The target is a thermonuclease family protein from an uncultured Ruegeria species.

Target sequence (residues written without a prefix): MKVPYIYRAHVTEIYDADTITVTVDQGFHGSLEELKIRLFGINAPEVRGPERPEGLISRDWLREQILGKDIIMQTFKAGRGKGKYGRWLANIYRSEGDEISLNDEMINLGLAKAADY

Starting antibody Fv (heavy chain H: and light chain L:, each numbered sequentially): VH: EVQLQQSGAELVKPGASVKLSCKASGYTSTNDVMHWVKQRPGRGLEWIGRIIPSVEFPKYNLKFKSKATLTVDKPSSTAYMQLSSLTSEDSAVYYCARTDSNNGLVIYYWGQGTTLTVSS VL: QAVVTQESALTTSPGETVTLTCRSSTGAVTERNNANWVQEKPRHLFTGLIGGTSYRIPGVPARFSGSLIGNKAALTITGAQTEDEAIYFCALVIDSNWVFGGGTKLTVL

This is the structural model for those sequences.
């Protein structure tokens, strides 16, 4: 792992299986609330339009795994162009010490596809 | 700890269908995945498919997509595999295998196997 | 159709280090292929050993380790024991499908 930005975060919303909303506790007197996170390196089926049935399956799975729970995020800065949408990119894990991200787990389960970002 | 108990041996005629079961006992988990695997003598292991019980979402190896149907009964923690239009090529030992509660990608537990014999 | 290839047989001696490999027909094996290693002992006794390339399942002896070596997944047994005589299967996830190798029969003499 190169230079990691690692945070504990609380999952407050899951819009689809590659987009979540979190609160990040920065310690002491600070927290970042309602921070939108794009899951790095994956594309989930859309929750609207023709892909909706598959998109809902993937979203509902992710909700069962982490909604309302604390997770570990490893963040990256968005590349050029992507940063203008104001979303952070992250690999997410259920707990500290996990070796396999939920991002990769979703690819392996067929709940999302690999994507370059 | 999880134990997987599979249904008993089956002797069936060609053309019939059979439904095999795999009951999980011990921990329950929302991130478990139940896999089904075929073993024939000298031919190693073939992945048939898996089902994600929490969302009742099966995925099949294309080779088995018209042969196998995977389902679950969540209240009894039992997974099922129905095999249809049986031929002698379906004679094998069939295993269920299950992932860990904290790691949906690592197969921890294996059932004891169910022997299926398809004989005229 | 993806094919996963393992050595058909290997022989080692008690105390020796032996490495089993697992190769994909579709390219180099990476962490995304989620290599799993499973031991089969007589009478169809299957035991999970490793998943996620290197994650050792709790209760599996520390002499078993998983890694990527070159373009392959590898299972290394450091200090083989006679009870390690078994058939070892690897499985790789390729395009969300699990593909098992043909198995390596390990003999410990």
């Amino acid at each position: 792992m190169k230079v990691p930005y690692i945070y504990r975060a609380h999952v407050t919303e899951i819009y689809d299986a590659d987009t979540i909303t979190v609160t990040v506790d920065q310690g002491f007197h600070g927290s970042l609330e309602e921070l939108k996170i794009r899951l790095f390196g994956i594309n989930a089926p859309e929750v609207r339009g023709p892909e909706r049935p598959e998109g809902l399956i993937s979203r509902d799975w992710l909700r069962e795994q982490i909604l309302g729970k604390d997770i570990i995020m490893q963040t990256f800065k968005a590349g050029r162009g992507k940063g203008k949408y104001g979303r952070w990119l992250a690999n997410i894990y259920r707990s500290e010490g996990d070796e396999i991200s939920l991002n990769d787990e979703m690819i392996n389960l067929g709940l999302a596809k690999a994507a370059d970002y | 700890e999880v134990q997987l108990q599979q249904s008993g041996a089956e002797l069936v005629k060609p053309g019939a269908s059979v439904k095999l079961s795999c009951k999980a006992s011990g921990y329950t988990s929302t991130n478990d995945v139940m896999h089904w695997v075929k073993q024939r003598p000298g031919r190693g292991l073939e992945w048939i498919g898996r089902i994600i019980p929490s969302v009742e979402f099966p995925k099949y190896n294309l080779k088995f997509k018209s042969k196998a149907t995977l389902t679950v009964d969540k209240p009894s923690s039992t997974a099922y595999m129905q095999l249809s239009s049986l031929t002698s090529e379906d004679s094998a030992v069939y295993y269920c295998a299950r992932t860990d509660s904290n790691n949906g990608l690592v197969i921890y537990y294996w059932g004891q196997g169910t022997t299926l014999t398809v004989s005229s | 159709q993806a094919v996963v290839t393992q050595e058909s047989a290997l022989t080692t001696s008690p105390g020796e280090t032996v490495t089993l490999t697992c190769r994909s027909s579709t390219g180099a094996v990476t962490e995304r292929n989620n290599a799993n290693w499973v031991q089969e002992k007589p009478r169809h006794l299957f035991t999970g050993l490793i998943g996620g390339t290197s994650y050792r399942i709790p209760g599996v002896p520390a002499r078993f380790s998983g890694s990527l070596i070159g373009n392959k997944a590898a299972l290394t047994i450091t200090g083989a024991q006679t009870e390690d005589e078994a058939i070892y299967f690897c499985a790789l996830v390729i395009d969300s499908n699990w593909v098992f190798g043909g198995g390596t029969k390990l003999t410990v003499l």

All structures and binding changes described here are computed predictions, not measurements.

## Design 1

H:N31D/H:I52P/L:G52F/L:V93S comes out far behind the starting antibody, the initial reference, in the prediction. In the reference, H:N31 rests against R94, H:I52 against L109 and L111, and L:V93 against N108, while L:G52 grazes I100. The variant has no reliable pose. Proline may distort CDR-H2 and serine gives up nonpolar surface, but the four effects cannot be separated.

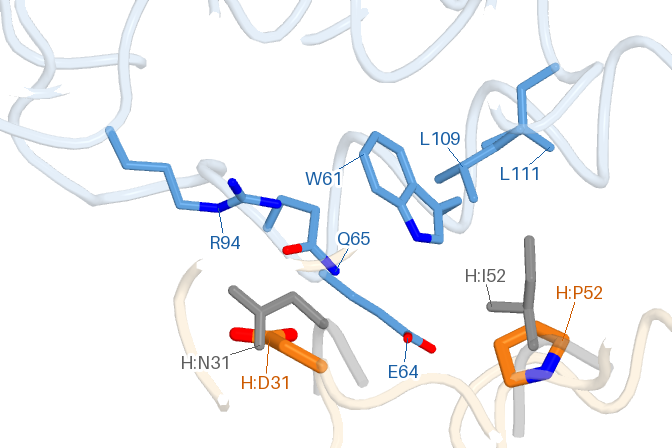
H:N31D/H:I52P overlaid on the reference pose near R94, L109 and L111, with old side chains gray, new ones orange and target residues blue. The close-ups each come from a single predicted structure, whose polar contacts are dashed; only those that persist from model to model count as bonds in the text.

## Design 2

With H:S54A/H:V55G in CDR-H2, the prediction falls far behind the reference. H:V55 normally sits against I57, D60 and W61 on a target helix, and H:S54 lies at the edge of W61 and E64. The model cannot place the variant with confidence, plausibly because glycine leaves this largely hydrophobic patch uncovered and loosens the loop.

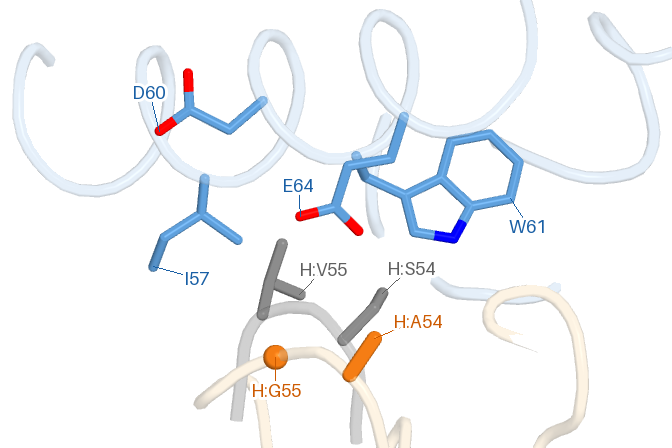
H:S54A/H:V55G overlaid on the reference pose beside I57, D60, W61 and E64.

## Design 3

H:N31S/L:S96A comes out ahead in the prediction and becomes the reference. In CDR-H1, residue H:31 goes from packing against R94 to only brushing it and Q65. In CDR-L3, L:S96 loses its hydrogen bond to the I107 backbone, and the alanine lies lightly along I107 through G110. Both contacts become lighter, so they do not explain the gain, and neither mutation can be credited alone.

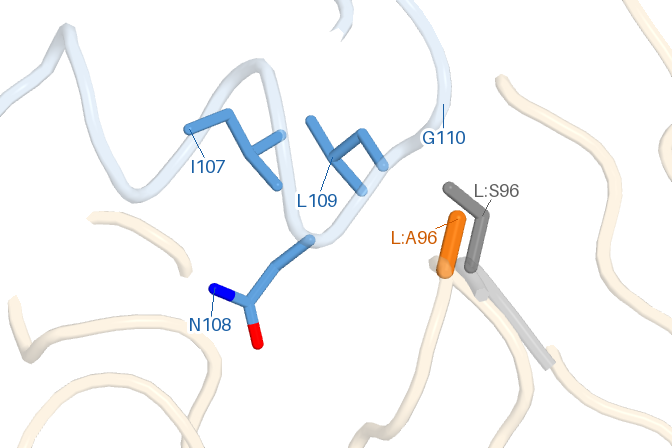
L:S96A beside target residues I107, N108, L109 and G110.

## Design 4

The prediction puts H:F57W/H:G104F behind the reference. Tryptophan keeps the CDR-H2 phenylalanine's contacts with I57 and L111 and adds G110. In CDR-H3, H:F104 reaches I100 and E105, where the glycine has no stable contact. However, the reference's hydrogen bond from H:S54 to E64 disappears, suggesting that the added bulk disturbs the fit elsewhere.

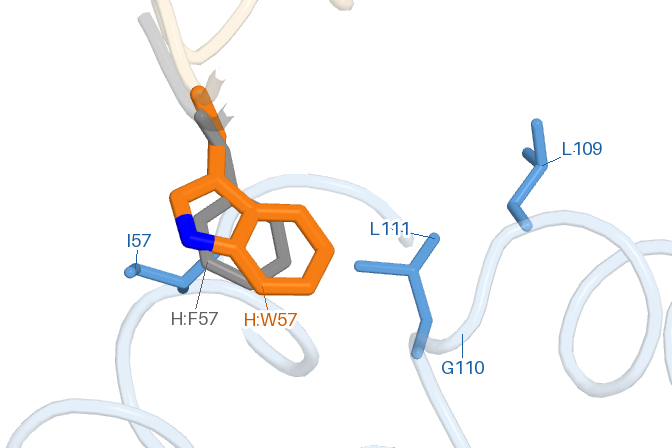
H:F57W next to I57, L109, G110 and L111.

## Design 5

H:F57L/H:N102E/H:L105R/L:A96H ends up far behind in the prediction. No dependable pose emerges. The mutations remove the aromatic ring against I57 and L111, replace the leucine lying on E105 and N108, add an acid near R94, and enlarge the residue beside I107 through G110. Arginine might seem a natural partner for E105, but no benefit shows in this combination.

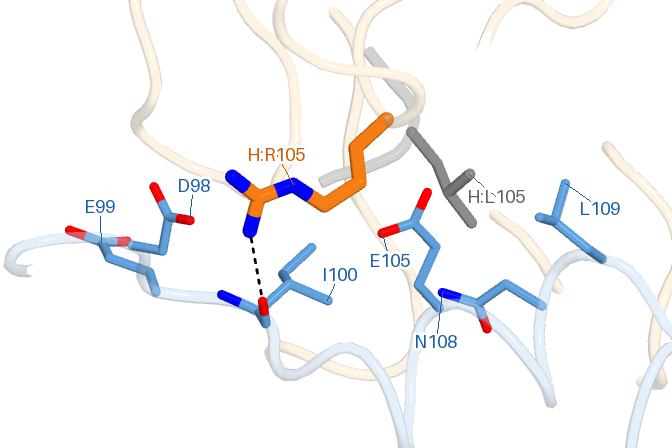
H:L105R with D98, E99, I100, E105, N108 and L109.

## Design 6

On its own, H:G104L comes out behind the reference in the prediction. The leucine gains packing on W61, and H:S31 forms a hydrogen bond to Q65, but H:T30 loses both its contact with E64 and its backbone hydrogen bond to Q65. As in design 4, a side chain at H:104 accompanies lost contacts with this helix. Glycine probably allows a fit that larger residues disrupt.

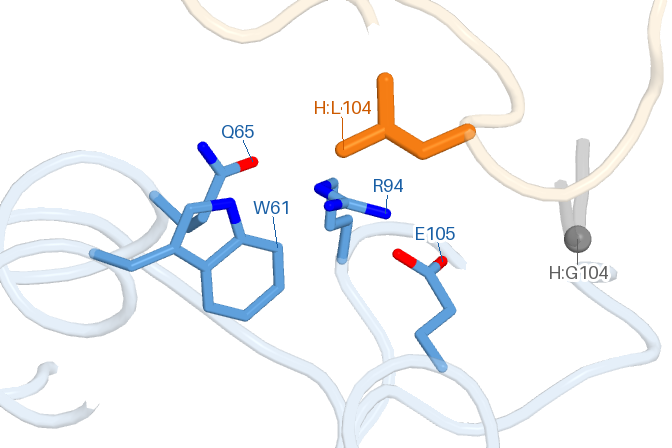
H:G104L near W61, Q65, R94 and E105, with the reference binder overlaid on the new pose.

## Design 7

For H:S31T/H:V55G/H:F57D/L:V93I, the predicted result is far behind the reference. The binder's placement is uncertain. The changes at H:31, near Q65 and R94, and at L:93, against N108, are conservative. The likelier cause is in CDR-H2, where both side chains covering I57 are replaced and an aspartate would face the nonpolar I57 and L111.

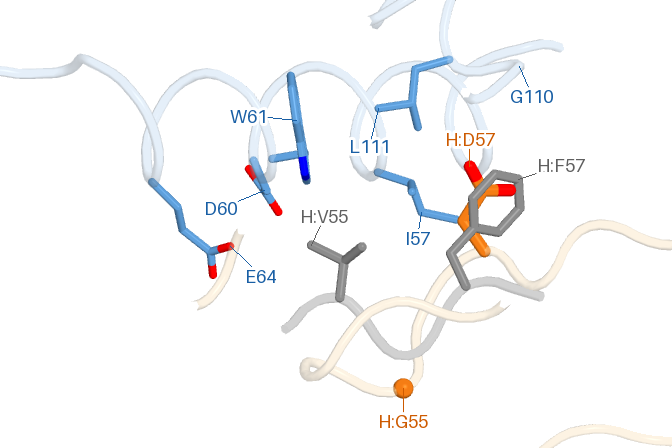
H:V55G/H:F57D overlaid on the reference pose near I57, D60, W61 and L111.

## Design 8

H:S54N/H:V55A trails the reference in the prediction. Asparagine preserves the serine's hydrogen bond to E64, but alanine holds none of the valine's contacts with I57, D60 and W61. H:I52 picks up W61, apparently without compensating. Together with design 2, this suggests that H:55 needs enough nonpolar bulk to reach the helix.

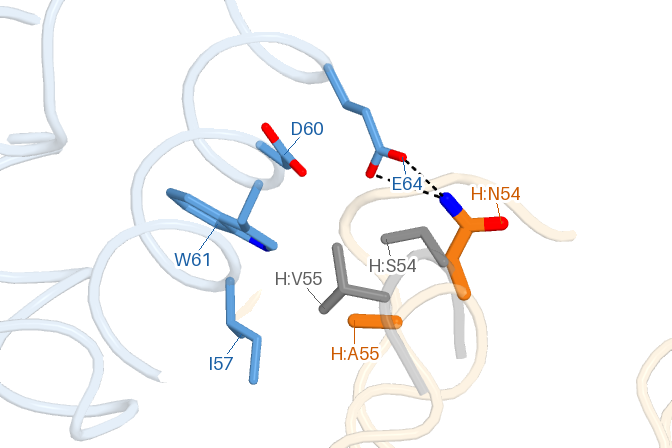
H:S54N/H:V55A facing I57, D60, W61 and E64.

## Design 9

H:S31N/H:L105K/L:R32Y/L:V93W lands far behind in the prediction. The model finds no convincing arrangement. In the reference, L:R32 of CDR-L1 forms a salt bridge with D104 and a backbone hydrogen bond to N108, and tyrosine cannot supply that charge. H:L105 and L:V93 both lie against N108, where lysine and tryptophan may fit poorly. H:S31N simply restores the starting residue.

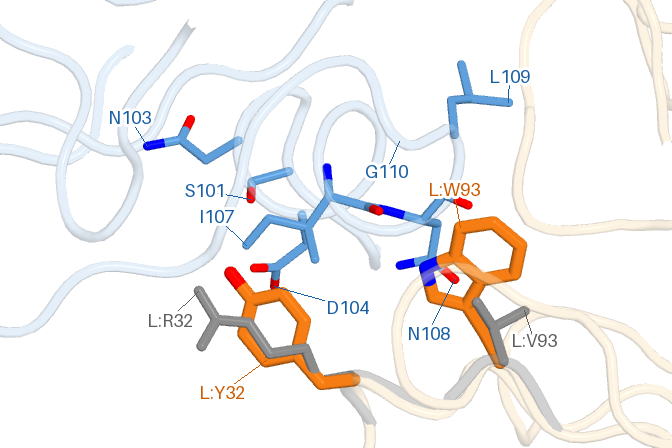
L:R32Y/L:V93W overlaid on the reference pose near D104, I107 and N108.

## Design 10

The combination H:S31N/H:T99S/H:G104N/L:A96S comes out behind in the prediction. It reverses design 3 and alters two CDR-H3 positions that have no stable target contact before or after. H:N31 hydrogen-bonds to Q65 and L:S96 regains the I107 backbone, yet H:T30 loses its hold on E64 and Q65. That loss also follows H:G104L, which points to the glycine again, although the reversions may contribute.

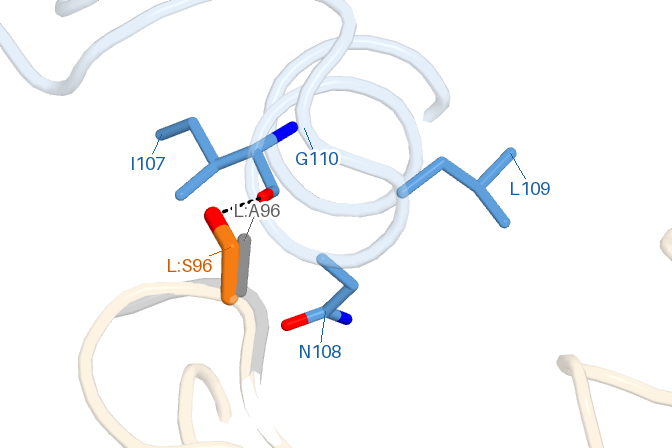
L:A96S alongside I107, N108, L109 and G110.

## Design 11

In the prediction, H:T30H/H:I52R/H:V55E/H:K59Q drops far behind the reference. Its binding mode is unresolved. Charges replace the isoleucine on L109 and L111 and the valine on I57, D60 and W61, which probably makes both sites costly to bury; the glutamate could also repel D60. The variant also changes H:T30, which contacts E64 and Q65, and H:K59, which skims L109.

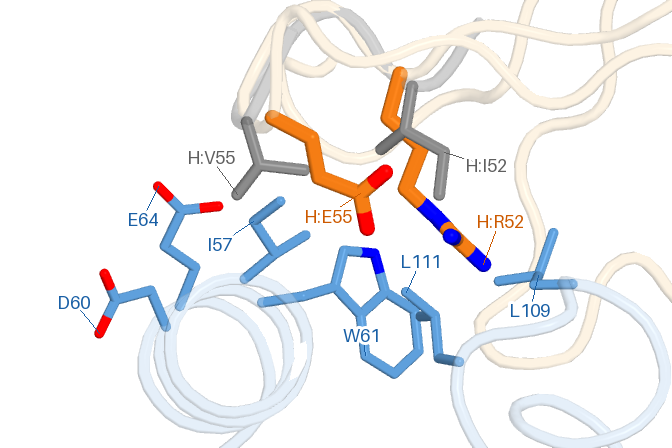
H:I52R/H:V55E overlaid on the reference pose near I57, D60, W61, L109 and L111.

## Design 12

H:R50G/H:L105I comes out far behind in the prediction. No trustworthy complex forms in the model. Glycine removes the CDR-H2 arginine that hydrogen-bonds to the L109 backbone. Isoleucine remains hydrophobic, but branches closer to the backbone than leucine and may sit differently on E105 and N108. Either change could be responsible.

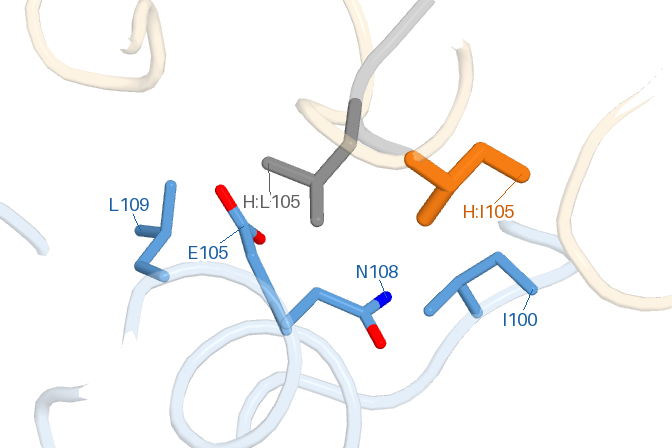
H:L105I near I100, E105, N108 and L109.

## Design 13

H:V55A/H:F57Y/H:K59E/H:S101N also finishes far behind in the prediction. The pose is again uncertain. The variant repeats the shortening of H:V55, adds a hydroxyl to the ring against I57 and L111, and reverses a charge near L109; H:S101 has no stable contact in this reference. Weakened hydrophobic packing is a plausible but unisolated cause.

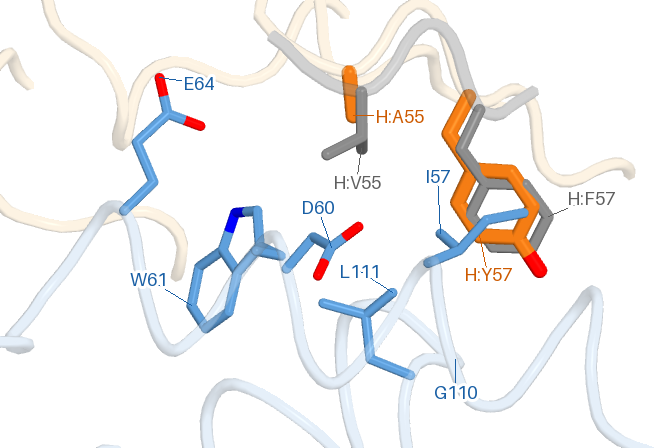
H:V55A/H:F57Y beside I57, D60, W61 and L111.

## Design 14

The single mutation L:E31V comes out ahead in the prediction and is carried forward as the reference. The CDR-L1 glutamate sits close to the target's E99, pairing two negative charges. Valine makes only glancing contact with E99 and I100, so the gain probably reflects relief of repulsion more than new packing.

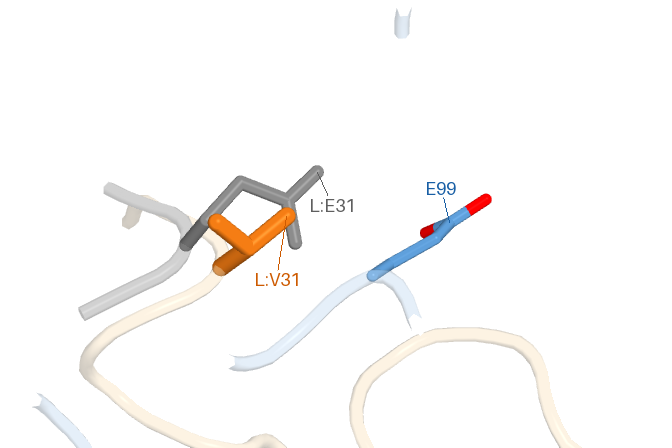
L:E31V beside the target's E99.

## Design 15

H:E56D/H:D100S/H:Y108K/L:D95N moves ahead in the prediction, making it the new reference. None of the four positions holds a stable target contact before or after. Elsewhere, H:N103 gains a hydrogen bond to the I100 backbone, while H:I52 loses L109. Removing two acids and adding a lysine may suit a surface bearing D98, E99, D104 and E105, or may reshape CDR-H3. The contacts do not single out a mutation.

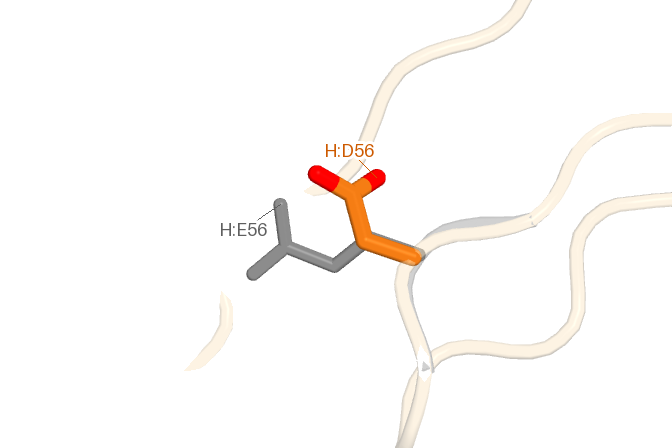
H:E56D, with no target residue close enough to be drawn.

## Design 16

L:S54H comes out about level in the prediction, and the reference is kept. The CDR-L2 serine only just reaches E99, whereas histidine forms a hydrogen bond with it. A bond at this edge of the interface may be worth little because water can satisfy the same groups.

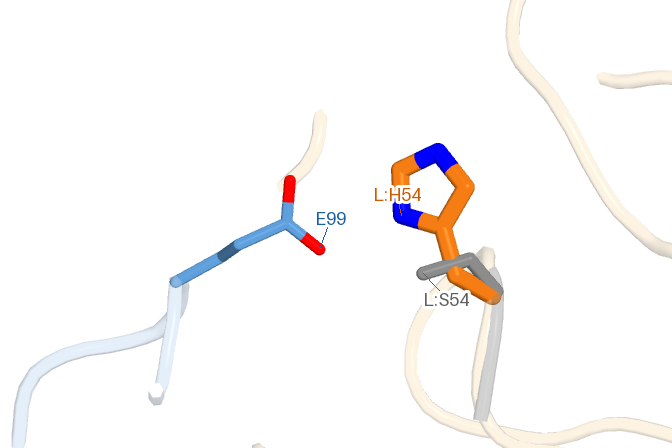
L:S54H next to E99.

## Design 17

The prediction leaves H:I52R/H:F57E/H:S101I/L:S54R far behind the reference. The variant cannot be positioned reliably. Charges replace H:I52, which lies on L111, and H:F57, which covers I57 and L111. Isoleucine also removes the hydroxyl of H:S101, which in this reference hydrogen-bonds to R94 and E105. Any attraction between L:R54 and E99 does not appear to offset these changes.

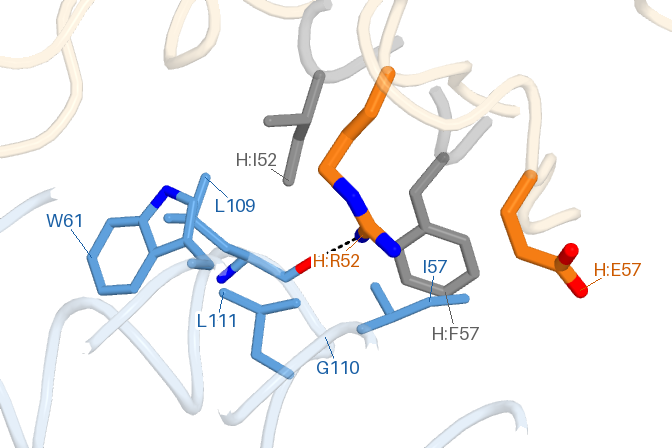
H:I52R/H:F57E facing I57, W61, L109, G110 and L111.

## Overall result

Design 15 is the best, coming out far ahead of the starting antibody in the prediction, with a confidently modelled interface. It carries H:N31S/H:E56D/H:D100S/H:Y108K/L:E31V/L:D95N/L:S96A.

Final sequence: VH: EVQLQQSGAELVKPGASVKLSCKASGYTSTSDVMHWVKQRPGRGLEWIGRIIPSVDFPKYNLKFKSKATLTVDKPSSTAYMQLSSLTSEDSAVYYCARTSSNNGLVIKYWGQGTTLTVSS VL: QAVVTQESALTTSPGETVTLTCRSSTGAVTVRNNANWVQEKPRHLFTGLIGGTSYRIPGVPARFSGSLIGNKAALTITGAQTEDEAIYFCALVINANWVFGGGTKLTVL

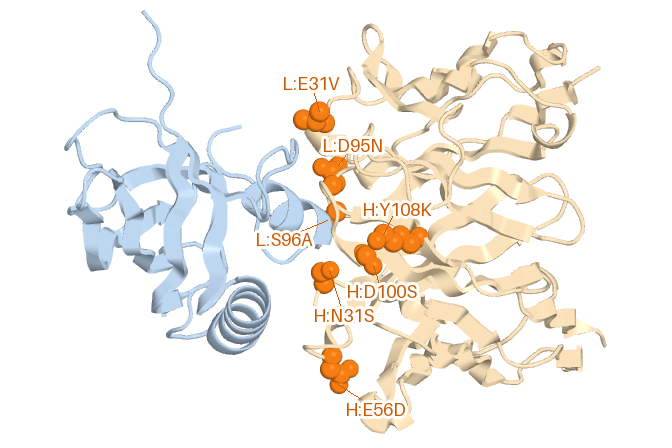
The final complex, with the target pale blue, the binder pale orange and side chains that differ from the start as orange spheres.

## What the target favors

The predictions favor hydrophobic CDR-H2 side chains over the target's I57, W61 and L111: H:I52, a valine-sized H:55 and phenylalanine at H:57. In CDR-H3 and CDR-L3, H:L105 covers E105 and L109, and L:V93 rests on N108. Every design changing one of these falls behind, though always with other mutations present.

Polar contacts surround this core. L:R32 supplies a positive charge for D104, and H:R50 bonds to the L109 backbone. The small hydroxyl residues H:S54 and H:S101 engage E64 and R94/E105, respectively. H:T30 holds E64 and Q65, and H:N103 bonds to the backbone of E99 and I100.

The predictions also favor glycine at H:104, a neutral residue at L:31 beside E99, and possibly less negative charge overall. They argue against shrinking or charging the hydrophobic core, and against adding bulk simply to gain contacts. The improvements all come from mutations around that core, with its side chains left in place.